Biochemist: The target is a ribosomal L7Ae/L30e/S12e/Gadd45 family protein from Eubacteriales: MDNRLLSLLGIARRAGKLCLGSDAVQETALKGGCPLILFASDLSPRTARTVLAAAAKGNVETATLRENMDEIGCAIGKRTGVIAVNDKGFAKKLLALNAED

The starting antibody Fv, numbered sequentially along each chain, is: VH: DVQLQESGPSLVKPSQTLSLTCSVTGDSISSHPWSWIRKFPGNRLEYMGFVRPSGDAYYNPSLKSRISITRDTSKNQYYLDLNSVTTEDTATYYCANKNLDYWGQGTLVTVSA VL: DIVLTQSPATLSVTPGNSVSLSCRASQSVSPFLHWYQQKSHESPRLLIKYAIDRESGIPSRFSGSGSGTDFTLSINSVETEDFGMYFCQQSYGSHRTFGGGTKLEIK

Predicted structure:
């Protein structure tokens, strides 16, 4: 099965353009200038609300992936529910792929 | 402090294009995405879509063939164009930010011959 | 599309009594469920975001609960200014949808 979003996420990871995990992503969001935060489909509501609060303060766009933490873990080598995308080019492409039906 | 104001015609004939403007003050439309929503007679709300500062837009699939949402960052405005309207497009149209925290006051648009 | 079903369609209540409004989603949307109030001739007003988070300036008599597919807006000791329409809205994906609304009216 070809999953173009997860493949691109893997490329972004190898390019050093991802920040992983709730605490690190919250810190990045509060600094400003982060283009995008992604949530796994199975992220706990409590964690999601905490990160969303930080994203709102930093004026950071967020999106929820259809993929769960296990699928993300297989694609990027670390299981996580929260990812900051620190590159506008990757962020734009990831958003486009996530919006496809 | 953020204020959104819809403007445009209140009456549009069937088959024409409905065009509305949202003027934003107290915030920059360059900082996050902005939405259009409509409320039909009978209190049904429909999300129409949003536009990003980059110009990329998302459209409700039911409107995808007829809708365009654009922006002009120099005027701090964004726009709705809905083509080929029918009487079923009669509604109050609202502008809002993407997260729907801030809404305009709404403008009633009637589609009638 | 994620369908939001609100019940009841109309709820008649005497001021001072408490009420609960239901919103059921056709799939899990937690926590991306929000509640709005709309009075006659006004724009919708955000009450609760992300299922449970009360918006700034909203009275403490409003509270949200629920997760997954089942969500509730509770109003303790309804006041006369609370009468109007209440809508739930989901933001789980790119396409936002609204429930059909519950009308809260004086008994």
């Amino acid at each position: 099965m070809d999953n173009r979003l997860l493949s691109l996420l893997g490329i972004a990871r190898r390019a050093g353009k991802l920040c992983l995990g709730s605490d690190a992503v919250q810190e990045t969001a509060l600094k400003g200038g982060c283009p995008l935060i992604l949530f796994a489909s199975d992220l706990s509501p409590r964690t999601a609300r905490t990160v969303l609060a930080a994203a709102a303060k930093g004026n950071v766009e967020t999106a929820t992936l259809r993929e769960n933490m296990d699928e993300i873990g297989c694609a990027i080598g670390k299981r996580t529910g929260v990812i900051a995308v620190n590159d506008k080019g990757f962020a734009k492409k990831l958003l486009a792929l996530n919006a496809e039906d | 402090d953020v204020q959104l104001q819809e403007s445009g015609p209140s009456l549009v004939k069937p088959s024409q294009t409905l065009s509305l403007t949202c003027s934003v003050t107290g915030d920059s439309i360059s900082s996050h995405p902005w939405s259009w929503i409509r409320k039909f007679p009978g209190n049904r709300l429909e999300y129409m879509g949003f536009v990003r500062p980059s110009g990329d837009a998302y459209y409700n699939p039911s409107l995808k063939s007829r809708i365009s949402i654009t922006r002009d960052t120099s005027k701090n405005q964004y726009y709705l164009d809905l083509n080929s309207v029918t009487t079923e497009d009669t509604a109050t149209y609202y502008c809002a930010n993407k997260n729907l925290d801030y809404w305009g006051q709404g403008t009633l648009v009637t589609v009638s011959a | 599309d994620i369908v939001l079903t609100q019940s009841p369609a109309t709820l008649s209540v005497t001021p001072g009594n408490s009420v609960s409004l239901s919103c059921r989603a056709s799939q899990s949307v937690s926590p991306f469920l929000h509640w709005y109030q709309q009075k006659s001739h006004e724009s919708p007003r955000l009450l609760i975001k992300y299922a449970i988070d009360r918006e700034s300036g909203i009275p403490s008599r409003f509270s949200g609960s629920g997760s997954g597919t089942d969500f509730t807006l509770s109003i303790n000791s309804v006041e006369t200014e609370d009468f109007g329409m209440y809508f739930c809205q989901q933001s789980y994906g790119s396409h936002r949808t609204f429930g059909g609304g519950t009308k809260l009216e004086i008994k």

Structural biologist: All structures and binding outcomes here are computed, not measured.

Biochemist: What happens with VL Phe32 to Ser, Tyr50 to Gly and Ile52 to Val?

Structural biologist: Between them, the original residues rest against target Phe39, Arg49 and Leu52. Predicted affinity is far lower, with no reliable pose. Shrinking all three probably removes too much nonpolar surface.

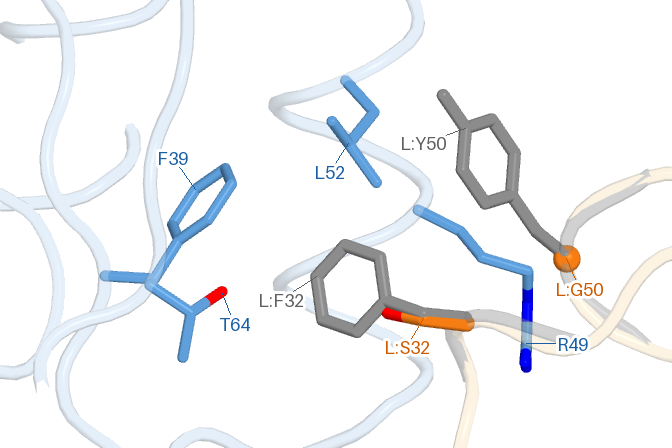
VL Phe32 to Ser and Tyr50 to Gly, overlaid on the earlier pose near target Phe39, Arg49 and Leu52, with old side chains gray, new ones orange and target residues blue. Throughout, dashed lines are the polar contacts of just the one model drawn; the text goes by what most predictions agree on, which may be fewer bonds.

Biochemist: And VH Arg52 to Glu and Asp56 to His, with VL Phe32 to Ser and Ser94 to Thr?

Structural biologist: Arg52 forms a salt bridge with target Glu61, and Phe32 meets target Phe39 and Leu52. Asp56 and Ser94 graze target Lys92 and Ala99, respectively. Computed binding drops sharply, leaving the pose uncertain. Charge repulsion from Glu61 may contribute.

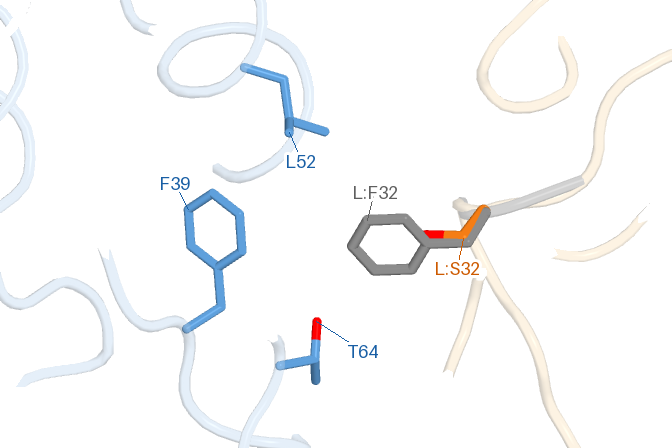
VL Phe32 to Ser, overlaid near target Phe39, Leu52 and Thr64.

Biochemist: What about VH Pro53 to Leu alone?

Structural biologist: This CDR-H2 proline makes no consistent target contact. The variant ranks far worse and has no dependable pose. The contacts don't explain why.

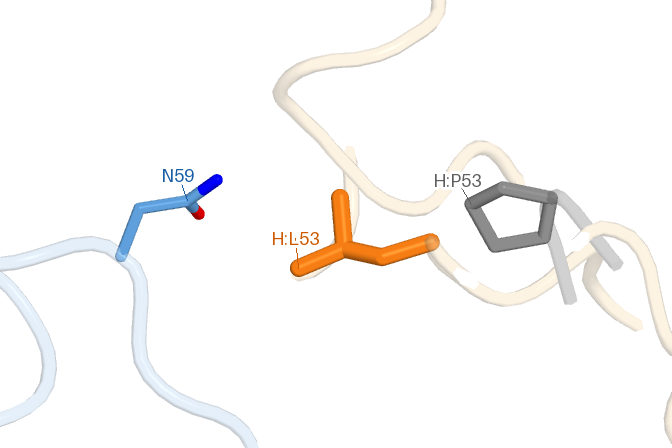
VH Pro53 to Leu near target Asn59.

Biochemist: How about VH Pro33 to Lys with VL Ile52 to Arg?

Structural biologist: Pro33 has no regular partner, while Ile52 lies against target Arg49. The pair is predicted to destabilize the complex greatly, and placement becomes unreliable. Two neighboring arginines might repel.

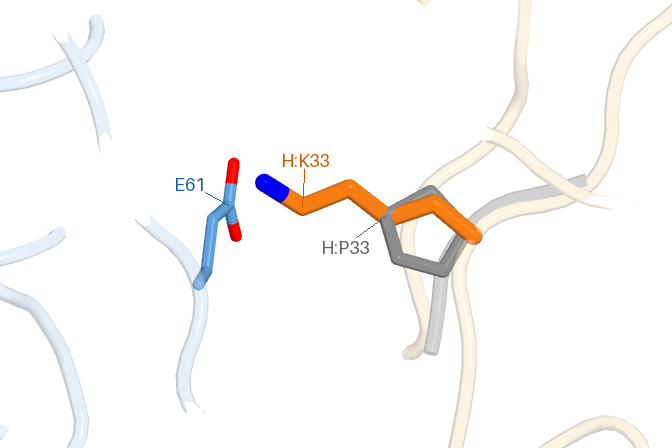
VH Pro33 to Lys, overlaid near target Glu61.

Biochemist: And VL Ser30 to Phe with Tyr50 to Glu?

Structural biologist: Ser30 brushes target Pro45, and Tyr50 covers target Arg49 and Leu52. This comes out far behind in the prediction, without a trustworthy pose. Glutamate may be a poor cover for leucine, or the new ring may crowd the site.

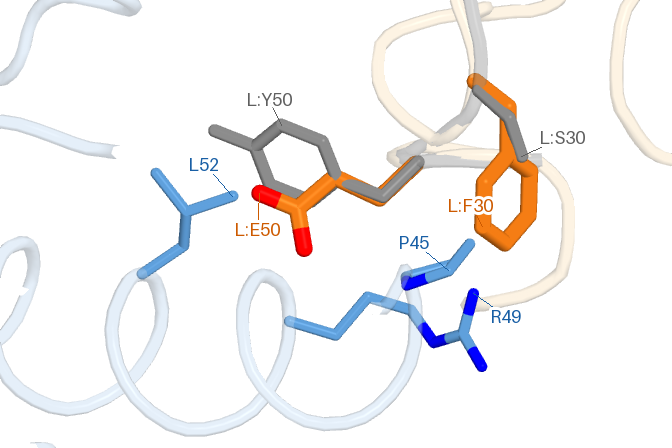
VL Ser30 to Phe and Tyr50 to Glu, overlaid near target Pro45, Arg49 and Leu52.

Biochemist: What if VH Pro33 to Met accompanies Pro53 to Leu?

Structural biologist: Neither proline engages the target consistently. Predicted affinity is higher, making this the current lead. Met33 settles against target Asn59, Val60 and Glu61, and Leu53 skims Asn59. VH Phe50 also reaches Glu61, while VH Lys98 loses its salt bridge there. Since Leu53 alone ranks far worse, methionine makes the difference, probably because its flexible side chain fills space that proline cannot.

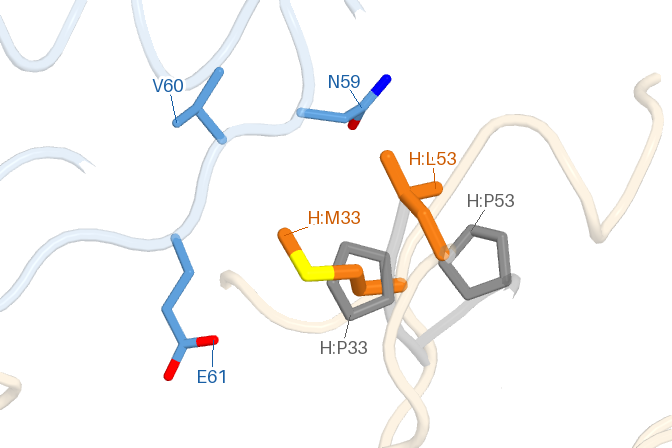
VH Pro33 to Met and Pro53 to Leu near target Asn59, Val60 and Glu61, with the old binder overlaid.

Biochemist: From there, VH Phe50 to Tyr?

Structural biologist: The ring leans on target Glu61. Computed binding is essentially unchanged, so Phe50 stays. Tyrosine adds a hydrogen bond to Glu61, and VH Asp56 pairs with target Lys92, but these may merely replace interactions with water.

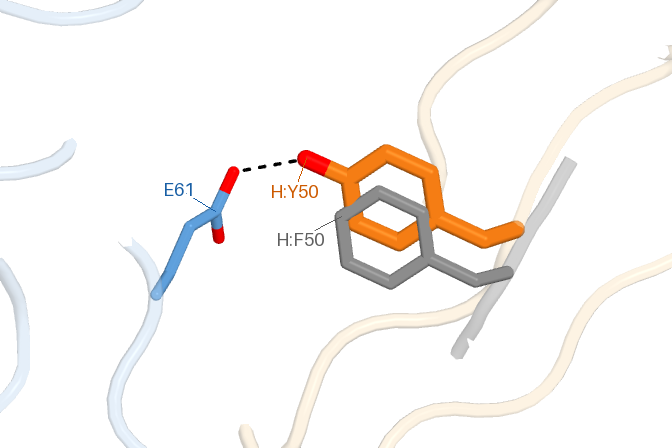
VH Phe50 to Tyr beside target Glu61.

Biochemist: What does VL Pro31 to Trp do?

Structural biologist: This CDR-L1 proline sits against Pro45, Ala48 and Arg49 on a target helix. The variant ranks far worse, with no convincing pose. Tryptophan's double ring may be too bulky here.

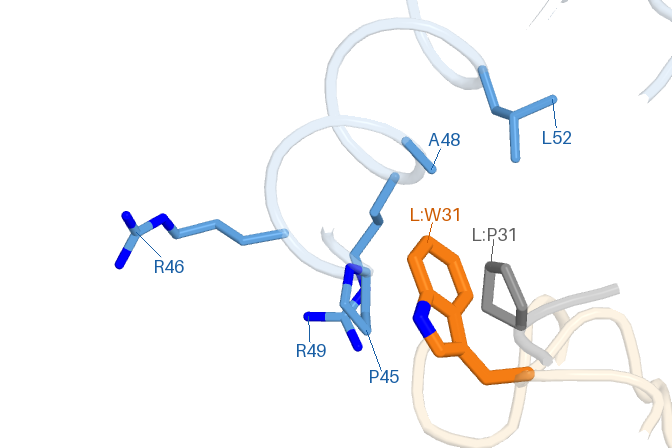
VL Pro31 to Trp near target Pro45, Ala48, Arg49 and Leu52.

Biochemist: And VH His32 to Gly and Met33 to Pro, with VL Gly93 to Lys?

Structural biologist: His32 hydrogen-bonds to target Asn59, Met33 contacts target Asn59 through Glu61, and Gly93 has no partner. Predicted affinity is lower. None of the replacements holds a contact, and VH Phe50 leaves Glu61. Losing that packing probably outweighs a new salt bridge from VH Asp56 to target Lys92.

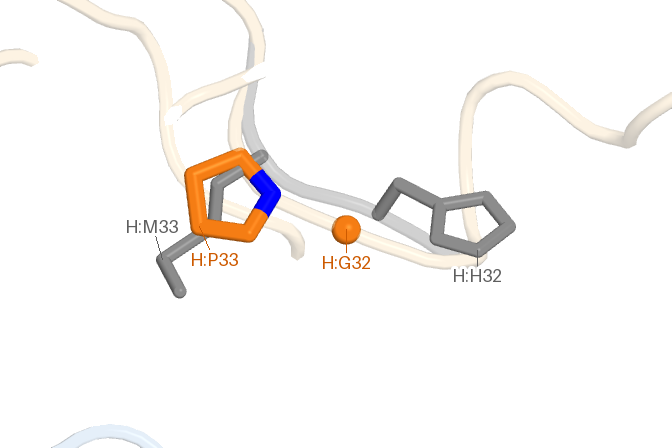
VH Met33 to Pro and His32 to Gly, with the old binder overlaid and no target residue close enough to draw.

Biochemist: What about VH Phe50 to Leu with VL Ser94 to Tyr?

Structural biologist: Phe50 rests on target Glu61, and Ser94 just reaches target Ala99. Computed binding goes down steeply, and the pose is unresolved. The lost ring or the added bulk could be responsible.

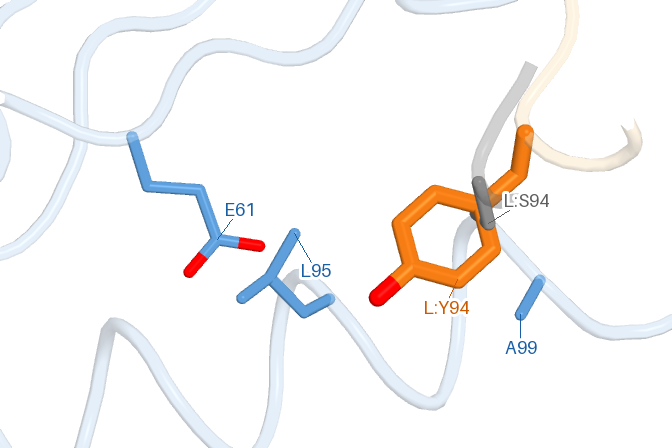
VL Ser94 to Tyr near target Glu61, Leu95 and Ala99.

Biochemist: And VL Pro31 to Phe?

Structural biologist: Again, proline touches target Pro45, Ala48 and Arg49. This mutation is predicted to stabilize the complex and joins the current lead. Phenylalanine keeps those contacts and adds target Leu52. VL Tyr50 stops packing on Arg49, which gains a salt bridge with VL Asp53. A single ring seems to extend the hydrophobic contact while fitting where tryptophan may not.

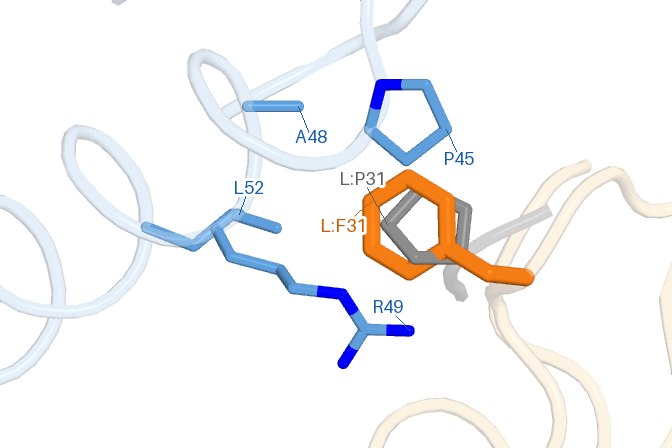
VL Pro31 to Phe against target Pro45, Ala48, Arg49 and Leu52.

Biochemist: How about VH Arg52 to Lys, with VL Phe32 to Arg and Ile52 to Thr?

Structural biologist: Arg52 pairs with target Glu61, Phe32 contacts target Phe39 and Leu52, and Ile52 meets target Arg49. The variant falls far behind in the prediction and lacks a reliable pose. Putting a charge against the hydrophobic patch is one plausible cause.

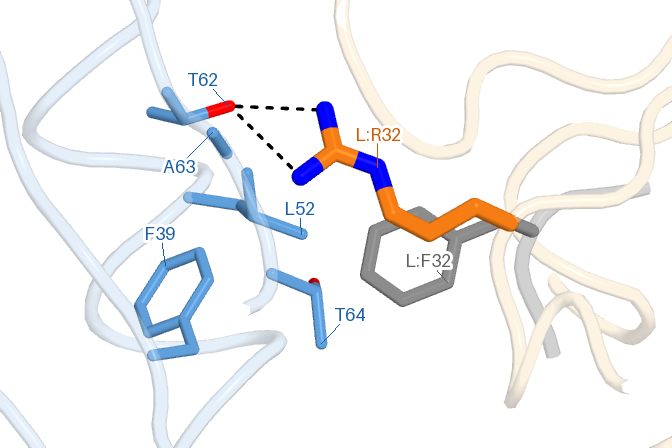
VL Phe32 to Arg near target Phe39, Leu52 and Thr64.

Biochemist: What about VH Asn99 to Asp?

Structural biologist: This CDR-H3 residue has no lasting target contact. The variant ranks about the same and is not kept. Aspartate finds no partner either, which likely explains the indifference.

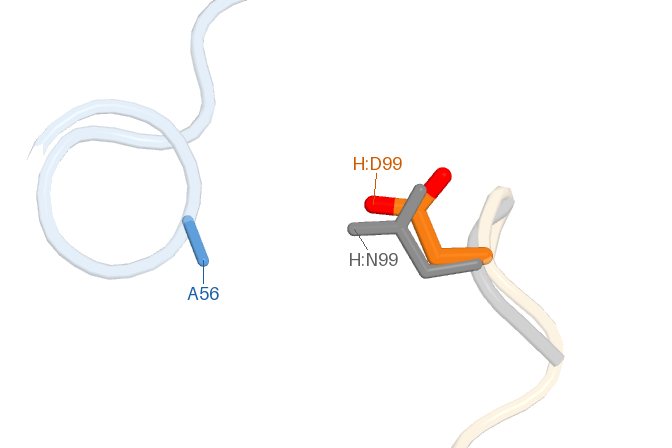
VH Asn99 to Asp near target Ala56.

Biochemist: And VH Ile29 to Val, His32 to Gly and Met33 to Pro, with VL Phe31 to Pro?

Structural biologist: Ile29 makes no regular contact, His32 engages target Asn59, Met33 lies on target Glu61, and Phe31 covers the target helix. Predicted affinity is much lower, with no credible pose. Undoing two earlier gains probably weakens both chains' hold.

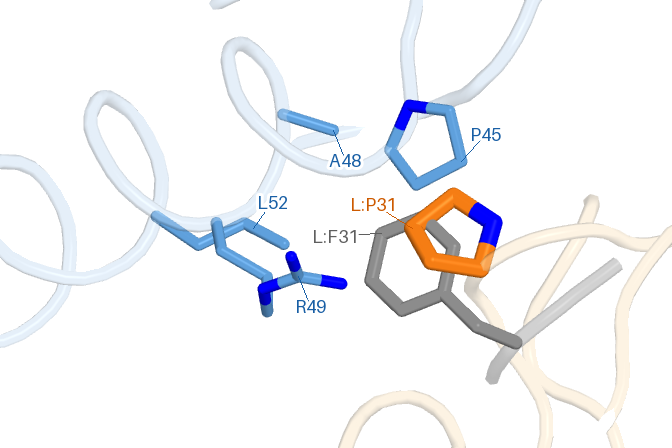
VL Phe31 to Pro near target Pro45, Ala48, Arg49 and Leu52.

Biochemist: What of VH Phe50 to Leu and Asn99 to Met, with VL Phe32 to Ile and Tyr92 to Glu?

Structural biologist: Phe50 touches target Glu61, Phe32 target Phe39 and Leu52, and Tyr92 target Thr64; Asn99 has no partner. The set is predicted to destabilize the complex severely, leaving placement doubtful. Removing three aromatic rings may cost too much packing.

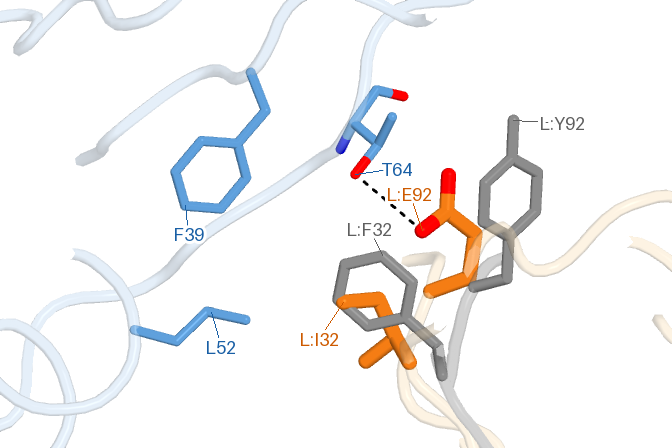
VL Phe32 to Ile and Tyr92 to Glu near target Phe39, Leu52 and Thr64.

Biochemist: And VH His32 to Arg and Asp101 to Glu, with VL Tyr92 to Ile and Gly93 to Arg?

Structural biologist: His32 hydrogen-bonds to target Asn59 and Tyr92 rests on target Thr64, while the other two lack steady contacts. Computed binding goes up, and all four enter the current lead. Ile92 keeps the Thr64 contact. Arg93 hydrogen-bonds to that threonine's backbone and lies along target Arg66, despite their like charges. Arg32 and Glu101 hold no contacts, and VL Ser94 leaves target Ala99, but VH Asp56 and Lys98 form salt bridges with target Lys92 and Glu61, respectively. Arginine's reach from CDR-L3 may help, though no mutation is isolated.

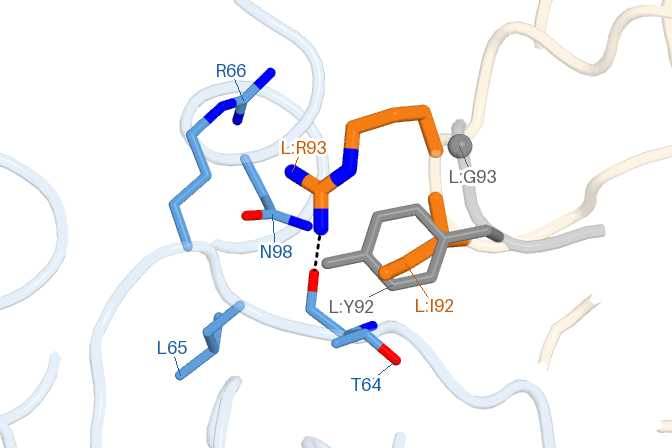
VL Gly93 to Arg and Tyr92 to Ile near target Thr64, Leu65, Arg66 and Asn98.

Biochemist: What about VH Leu53 to Lys and Lys98 to Glu, with VL His95 to Pro?

Structural biologist: Leu53 leans on target Asn59, Lys98 pairs with target Glu61, and His95 has no steady partner. This comes out ahead in the prediction and becomes the current lead. Lys53 still packs on Asn59 and hydrogen-bonds to the backbone of target Gly58 and Asn59, while Glu98 and Pro95 hold no contacts. The VH Asp56 salt bridge disappears too, and VL Phe32 leaves target Phe39. Lysine's amine plausibly suits exposed backbone carbonyls, but the credit cannot be separated.

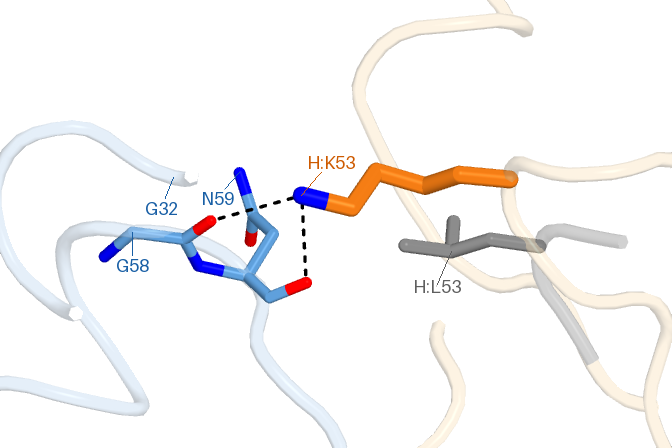
VH Leu53 to Lys near target Gly32, Gly58 and Asn59.

Biochemist: Which design is best overall?

Structural biologist: That last variant ranks far better than the start, with a confidently predicted interface: VH: DVQLQESGPSLVKPSQTLSLTCSVTGDSISSRMWSWIRKFPGNRLEYMGFVRKSGDAYYNPSLKSRISITRDTSKNQYYLDLNSVTTEDTATYYCANENLEYWGQGTLVTVSA VL: DIVLTQSPATLSVTPGNSVSLSCRASQSVSFFLHWYQQKSHESPRLLIKYAIDRESGIPSRFSGSGSGTDFTLSINSVETEDFGMYFCQQSIRSPRTFGGGTKLEIK

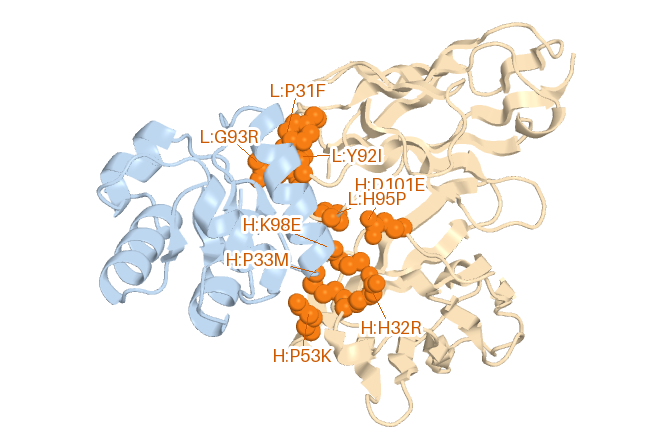
The final complex, with the target pale blue, the binder pale orange and side chains differing from the start as orange spheres.

Biochemist: So what does this target want from a binder?

Structural biologist: The predictions favor nonpolar cover for the target helix from Pro45 to Leu52: phenylalanine at VL 31, supported by VL Phe32, Tyr50 and Ile52, with VL Asp53 pairing with target Arg49. Around target Glu61, they favor methionine at VH 33, an aromatic ring at VH 50 and the salt bridge from VH Arg52. Long hydrogen-bond donors at VH 53 and VL 93 reach target backbone, although their benefit appears only alongside other mutations.

They disfavor tryptophan at VL 31, and leucine at VH 53 while VH 33 remains proline. Every variant replacing VL Phe32, Tyr50 or Ile52, or VH Arg52, ranks far worse, though each carries other mutations too.